Reshaping a nanobody against a cupin domain protein

A glutamate on a loop near the target's C-terminus meets an arginine and a pair of tryptophans from the starting binder. The target is a cupin domain-containing protein from Balneolaceae, and the binder is a nanobody. All structures and binding effects here are computed, not measured.

Target: MAKKEGQFFTKEKTKVETLERGIHHWFSRPDITESDDLIVVKVDLEPGGGHPFHIHPTMDEVIYIISGQAEQWLEKDVKNLGPGEAVYIPKKMVHATFNSGKEALSFLAILSPAADLEGSMVYVDKEEPWKSLKKSAN

Starting binder: QVQLVESGGALVQPGGSLRLSCAASGFTEEAFWSRWYRQAPGKEREWVAGMIYSIGLISYEDSVKGRFTISRDDARNTVYLQMNSLKPEDTAVYYCNVLYDKEYWGQGTQVTVSS

Computed backbone of the complex, before any changes:
Amino acid sequence: MAKKEGQFFTKEKTKVETLERGIHHWFSRPDITESDDLIVVKVDLEPGGGHPFHIHPTMDEVIYIISGQAEQWLEKDVKNLGPGEAVYIPKKMVHATFNSGKEALSFLAILSPAADLEGSMVYVDKEEPWKSLKKSAN
Amino acid sequence: QVQLVESGGALVQPGGSLRLSCAASGFTEEAFWSRWYRQAPGKEREWVAGMIYSIGLISYEDSVKGRFTISRDDARNTVYLQMNSLKPEDTAVYYCNVLYDKEYWGQGTQVTVSS
């Protein structure tokens, strides 16, 4: 049985990655905390950025808005979420998060259980109906 | 161990028909979302058709709509792609893709439409 150790994530010690889909500040990930239970990441998105339509086949997700405004999709439904607001996304549900405003968006994403994120994140934005859905709403 | 095996690819004349099959094995549960993709030489793989069982949704890429039909035989754990009115631009390797706990891909079956 592996012993897990607590960790402090101060600004100096937090792993920060600039990825195509935003700046990610990691607080839990299997290779960082050795947690099988939690992925926790703060994501910063510039205007026009976003996470296109996708699913997590095995993970539930909560997104909590820290600052800015998020255009949040659950399947075909959409809402604008501001600071202090959140969304629960069950596994296998198609969703997307966009920063369609003029200011930076920052949110905390919490996913469980801690599956391999690359293998458990399936983008579907290039297939119907999702390919056409955002175009129709604009 | 999960495996997907496509079959049914062939050389066919324009206007002809083919039925592709994707047989799944090693699954302990039913597939959630089945799709067909294709890749023409020198091009990126593109989505062709999909079936989402949980919401009863079937969708097609515009260029195949009305000509291709995706279906499933639950008893045989097999997904089909019926392709009618085939055109030279349908020439590609066709892949089935099944979403379960992650994406699973077959190795592909070649479809060639040529006079």

Numbering is sequential along each chain, with no antibody scheme. Every swap is made in the binder, and each trial is compared with the parent, the best design so far.

Q: In CDR2, L57 rests on target P129 and S59 on target E128. Is L57R/S59R predicted to help or harm the complex?

A: Harm it, badly. No reliable pose emerges. Neighbouring arginines may be hard to accommodate together, but neither can be blamed individually.

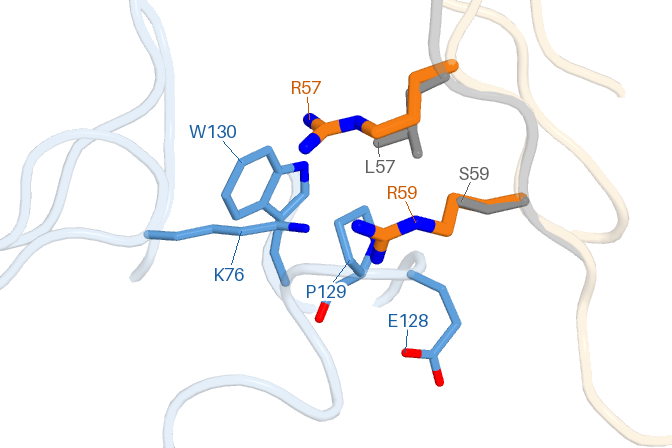
L57R/S59R overlaid on the parent's pose near target K76, E128, P129 and W130, with old side chains gray, new ones orange and target residues blue. Here and below, any dashes link polar atoms that lie close in one sampled model; the description keeps to bonds found in a majority of the models.

Q: L57 touches target P129, while E103 in CDR3 lies against target V122. Is L57K/E103M predicted to strengthen or weaken binding?

A: Weaken it greatly. The model cannot place this binder with confidence, so there are no contacts to explain the loss.

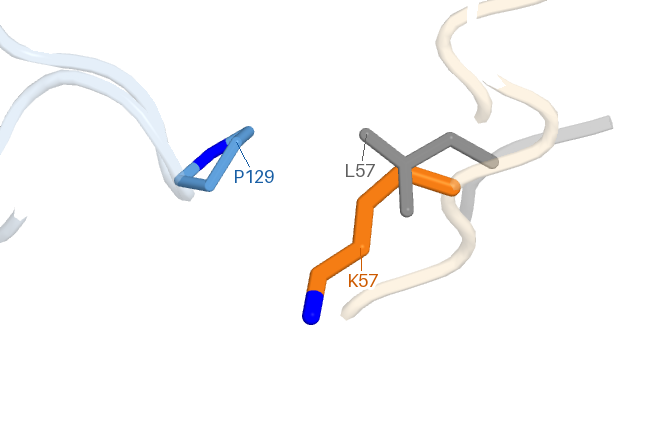
L57K beside target P129.

Q: F32 in CDR1 packs against target I55 and K92. Would F32S hurt how the binder sticks?

A: Yes, it is predicted to hurt. Serine touches and hydrogen-bonds to K92 but leaves I55, and binder L99 shifts from target V122 toward P57. This parent may miss the nonpolar surface that serine lacks.

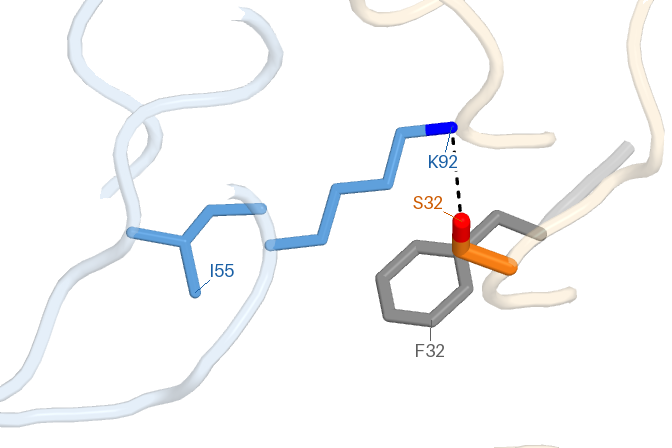
F32S with target I55 and K92.

Q: S59 sits against target E128. Would S59D make a stronger or a weaker candidate?

A: Neither; the prediction is about equal, and the parent stays. Aspartate still touches E128 despite their like charges, perhaps because this spot is open to water.

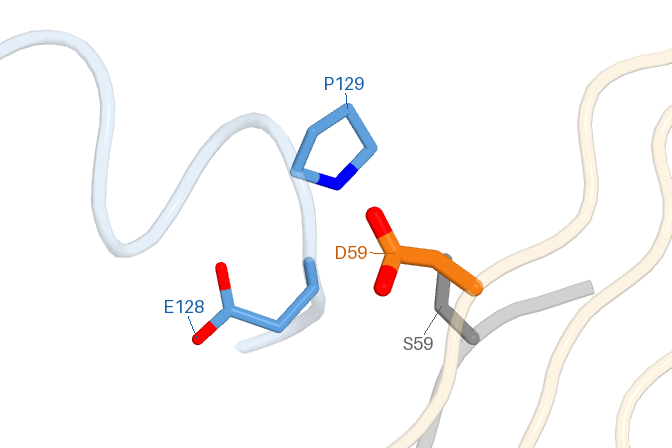
S59D near target E128 and P129.

Q: S54 in CDR2 has no lasting target contact, and L99 in CDR3 touches target I55 and V122. After S54D/L99V, does predicted binding go down?

A: No, it goes up, and this becomes the parent. D54 still has no settled partner, while V99 keeps V122 and trades I55 for target P57. The shorter side chain may fit this nonpolar patch better, though the swaps cannot be credited separately.

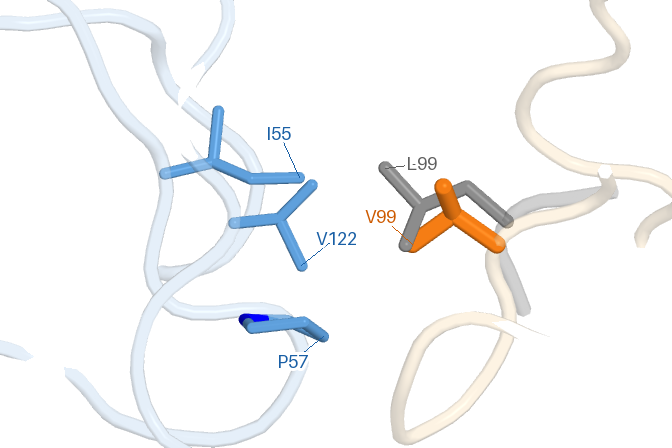
L99V among target I55, P57 and V122.

Q: R35 in CDR1 packs against target E127 and forms a salt bridge with it; L57 rests on target P129. Is R35H/L57F helpful or harmful?

A: Very harmful, by prediction, with no dependable pose. Histidine is shorter and mostly uncharged, so losing the salt bridge is a plausible cause, although F57 may contribute.

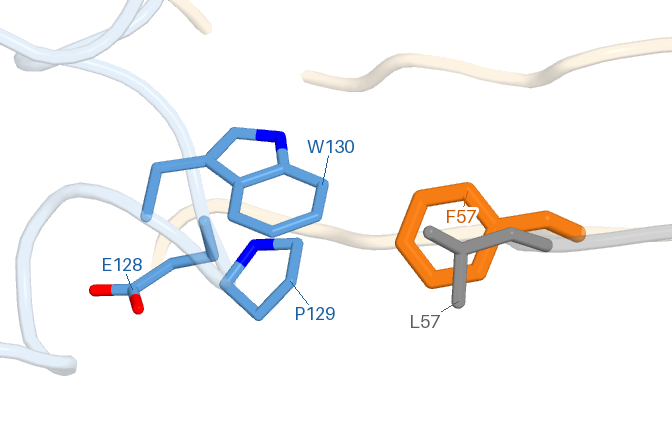
L57F overlaid on the parent's pose near target E128, P129 and W130.

Q: R35 pairs with target E127, and V99 touches target P57 and V122. Is R35Y/V99I predicted to strengthen or weaken binding?

A: Weaken it sharply. Again the binder finds no convincing placement. Tyrosine cannot replace arginine's charge, which may be the trouble, but isoleucine's effect is not isolated.

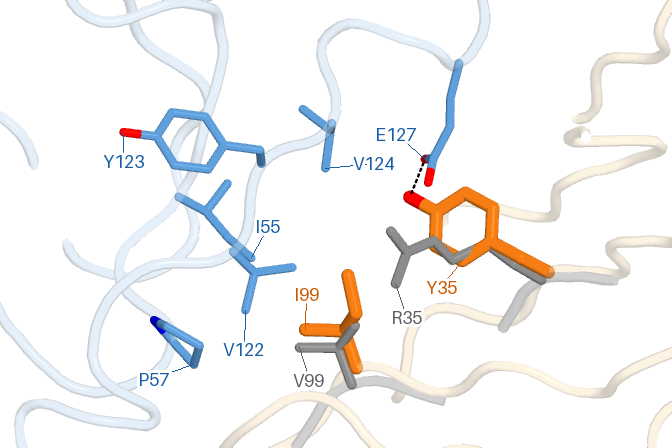
R35Y/V99I near target I55, P57, V122 and E127.

Q: L57 touches target P129, and S59 now lies against target E128 and hydrogen-bonds to its backbone. Would L57R/S59I hurt binding?

A: No, the model suggests no real effect, and the parent stays. R57 forms a salt bridge with target E75, while I59 covers E128 and P129. These gains may offset the lost hydrogen bond. Arginine at 57 is therefore tolerable in some settings.

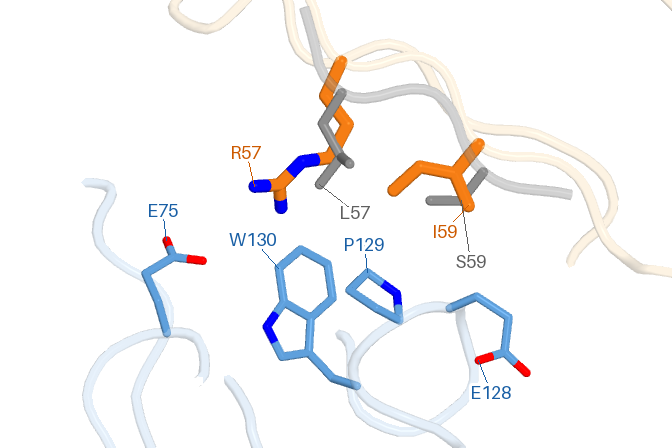
L57R/S59I with target E75, E128, P129 and W130.

Q: F32 lies against target I55 and K92. Would F32E make a stronger or a weaker candidate?

A: Much weaker, the model says. Glutamate forms a salt bridge with K92 but gives up the ring's packing, and binder W33 no longer packs on target E127. A charge beside nonpolar I55 may cost more than the ion pair returns.

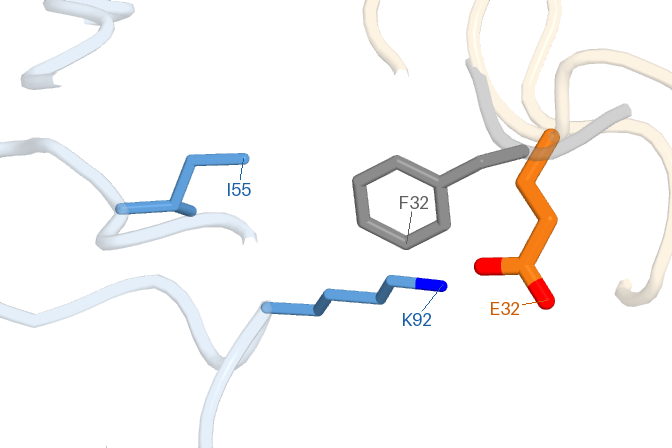
F32E with target I55 and K92.

Q: R35 holds target E127, and L57 meets target P129. After R35L/L57K, does predicted binding drop?

A: Yes, steeply, and no trustworthy pose remains. Leucine cannot pair with a carboxylate, but L57K also appeared in an earlier failed pair, so either swap could be responsible.

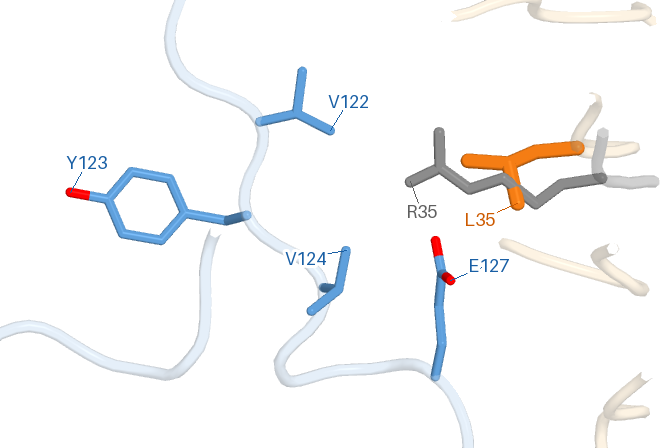
R35L near target V122, Y123, V124 and E127.

Q: E103 packs against target V122. Is E103R expected to be helpful or harmful?

A: Very harmful. This swap alone leaves the pose uncertain. Reversing the charge may disturb CDR3 or its approach, though a contact with valine does not explain why.

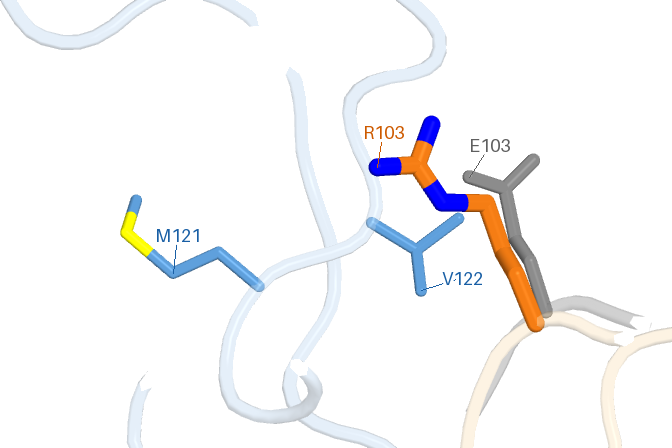
E103R near target M121 and V122.

Q: W33 in CDR1 touches target I55, V94, V124 and E127, also hydrogen-bonding to E127. D101 in CDR3 only grazes target P57, T58 and G119. Is W33N/D101W predicted to strengthen or weaken binding?

A: Weaken it severely, with no credible complex. Asparagine is probably too small and polar for the patch beneath W33, though the bulk of W101 could also interfere.

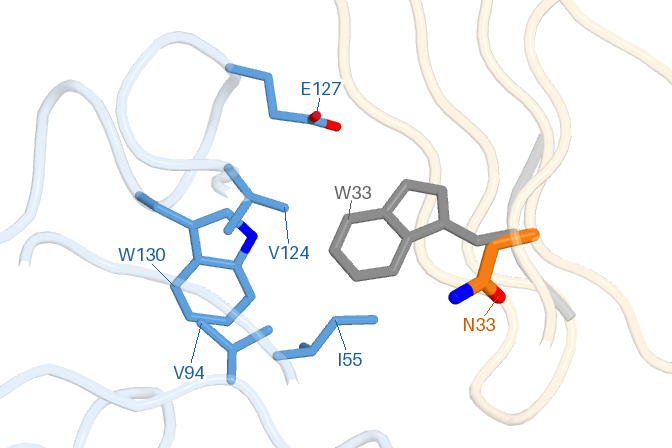
W33N overlaid on the parent's pose among target I55, V94, V124, E127 and W130.

Q: I52 in CDR2 makes no consistent contact with the target. Would I52R hurt binding?

A: No, it is predicted to help, and it becomes the parent. Arginine forms a salt bridge with target E75, hydrogen-bonds to the backbone of target K92 and lies against target W130. Its length and charge probably reach partners that isoleucine cannot.

The surroundings adjust too. Binder R35 gains a hydrogen bond to the backbone of target Y123, while W33's packing on E127, W47's hydrogen bond to E127 and L57's contact with P129 disappear.

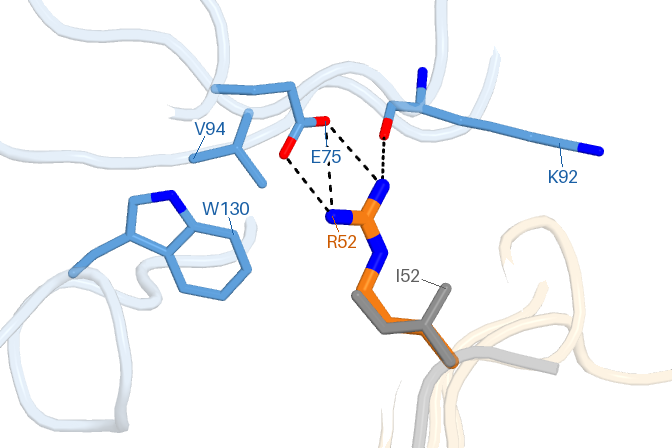
I52R with target E75, K92, V94 and W130.

Q: R35 now bonds to the target's Y123 backbone as well as pairing with E127. Would R35F make a stronger or a weaker candidate?

A: Far weaker, by prediction. Phenylalanine still touches E127 but loses both polar links, and a new hydrogen bond from binder Y37 to E127 does not compensate. This single swap supports the inference that arginine's charge and hydrogen bonding matter here.

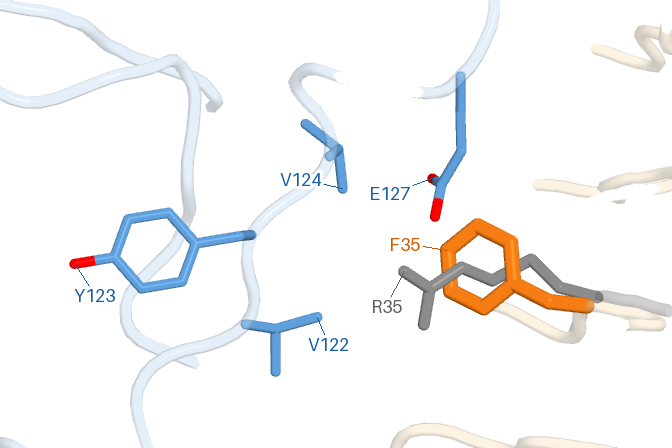
R35F with target V122, Y123, V124 and E127.

Q: W33 covers target I55, V94, V124 and W130. After W33Y, does predicted binding fall?

A: No, it stays about level, and the parent is kept. Tyrosine retains only I55 from that patch but touches and hydrogen-bonds to target E127, and binder L57 regains target P129. A smaller aromatic ring can apparently trade packing for a polar link.

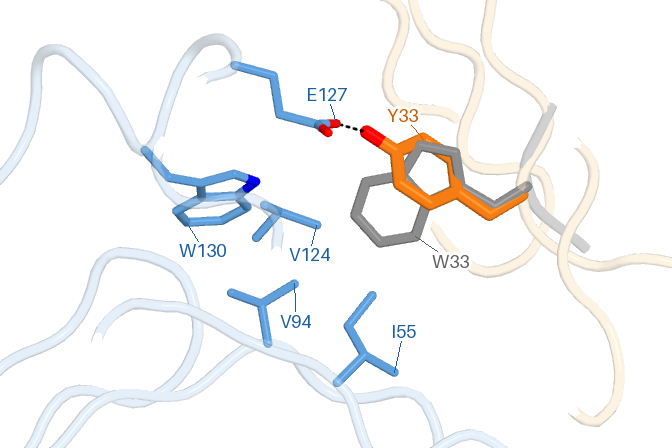
W33Y among target I55, V94, V124, E127 and W130.

Q: S59 touches target E128 and bonds to its backbone, while Y100 in CDR3 just brushes target P57. Is S59R/Y100R helpful or harmful?

A: Roughly neutral in the model, so the parent stays. R100 remains marginal. R59 keeps touching E128 but loses the hydrogen bond and nears the like charge of target K76. Renewed contacts from binder W33 and W47 to E127 may balance that.

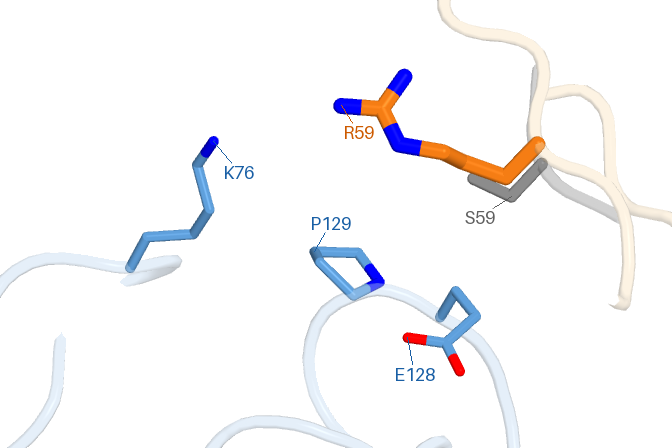
S59R near target K76, E128 and P129.

Q: V99 sits against target P57 and V122. Is V99Y predicted to strengthen or weaken binding?

A: Weaken it greatly. Tyrosine touches the same residues, but binder F32 loses target P57, R35 loses the Y123 backbone, and binder K102 loses target S120. The large ring probably pushes its neighbours out of place, despite new hydrogen bonds from binder Y37 and W47 to E127.

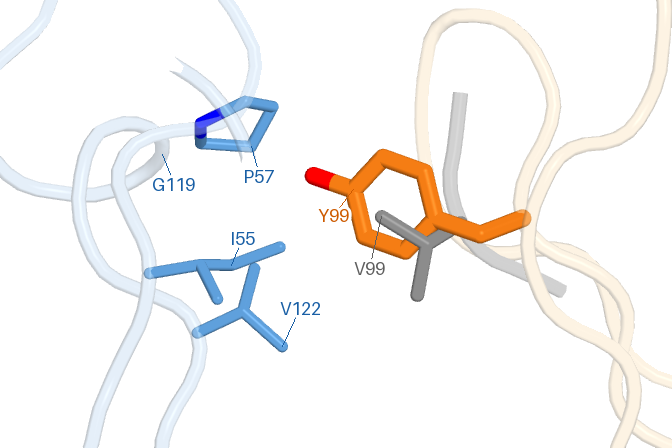
V99Y among target I55, P57, G119 and V122.

Q: F32 now touches target I55, P57 and K92. Would F32T hurt binding?

A: No, the predicted effect is negligible, and the parent stays. Threonine keeps only K92, while binder L57 regains target P129. The contacts do not explain why it fares better than serine did; its methyl group or the different parent may matter.

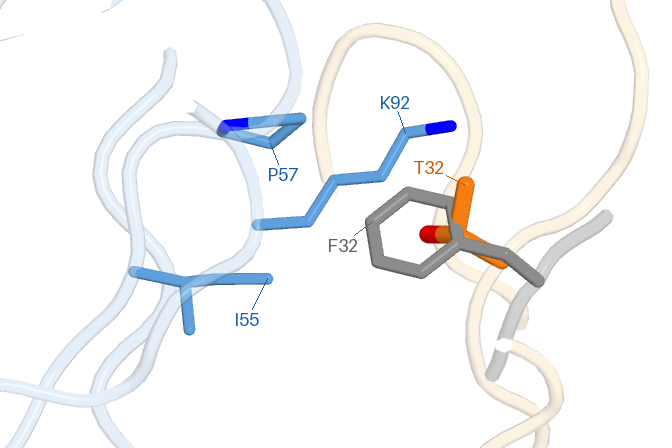
F32T with target I55, P57 and K92.

The best design carries I52R/S54D/L99V. It has a confidently modelled interface and is predicted to bind far better than the start.

Final binder: QVQLVESGGALVQPGGSLRLSCAASGFTEEAFWSRWYRQAPGKEREWVAGMRYDIGLISYEDSVKGRFTISRDDARNTVYLQMNSLKPEDTAVYYCNVVYDKEYWGQGTQVTVSS

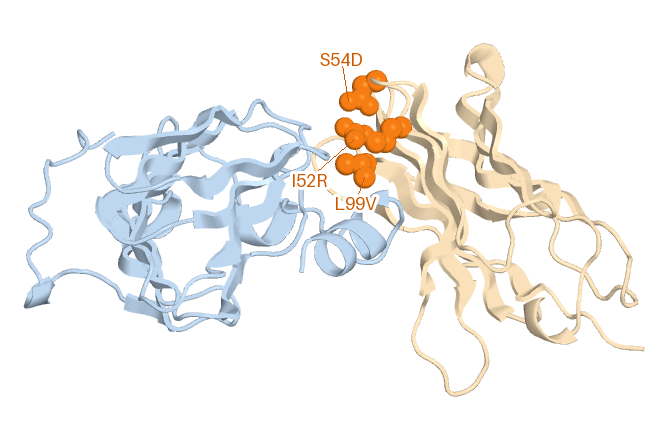
The final complex, with the target pale blue, the binder pale orange and side chains changed from the start as orange spheres.

The predictions favor arginine at binder positions 35 and 52, paired with target E127 and E75 and bonded to nearby backbone. They favor an aromatic residue at 33, tryptophan or tyrosine, over target I55, and a compact nonpolar residue at 99 against target P57 and V122. Position 32 accepts phenylalanine or, in the final design, threonine. Position 59, beside target E128, takes varied side chains, while most changes at 57 come in failed pairs and remain hard to judge.

The predictions argue against replacing R35, putting a large ring at 99, serine or glutamate at 32, and arginine at 103. A new salt bridge appears useful only when the surrounding fit can afford it.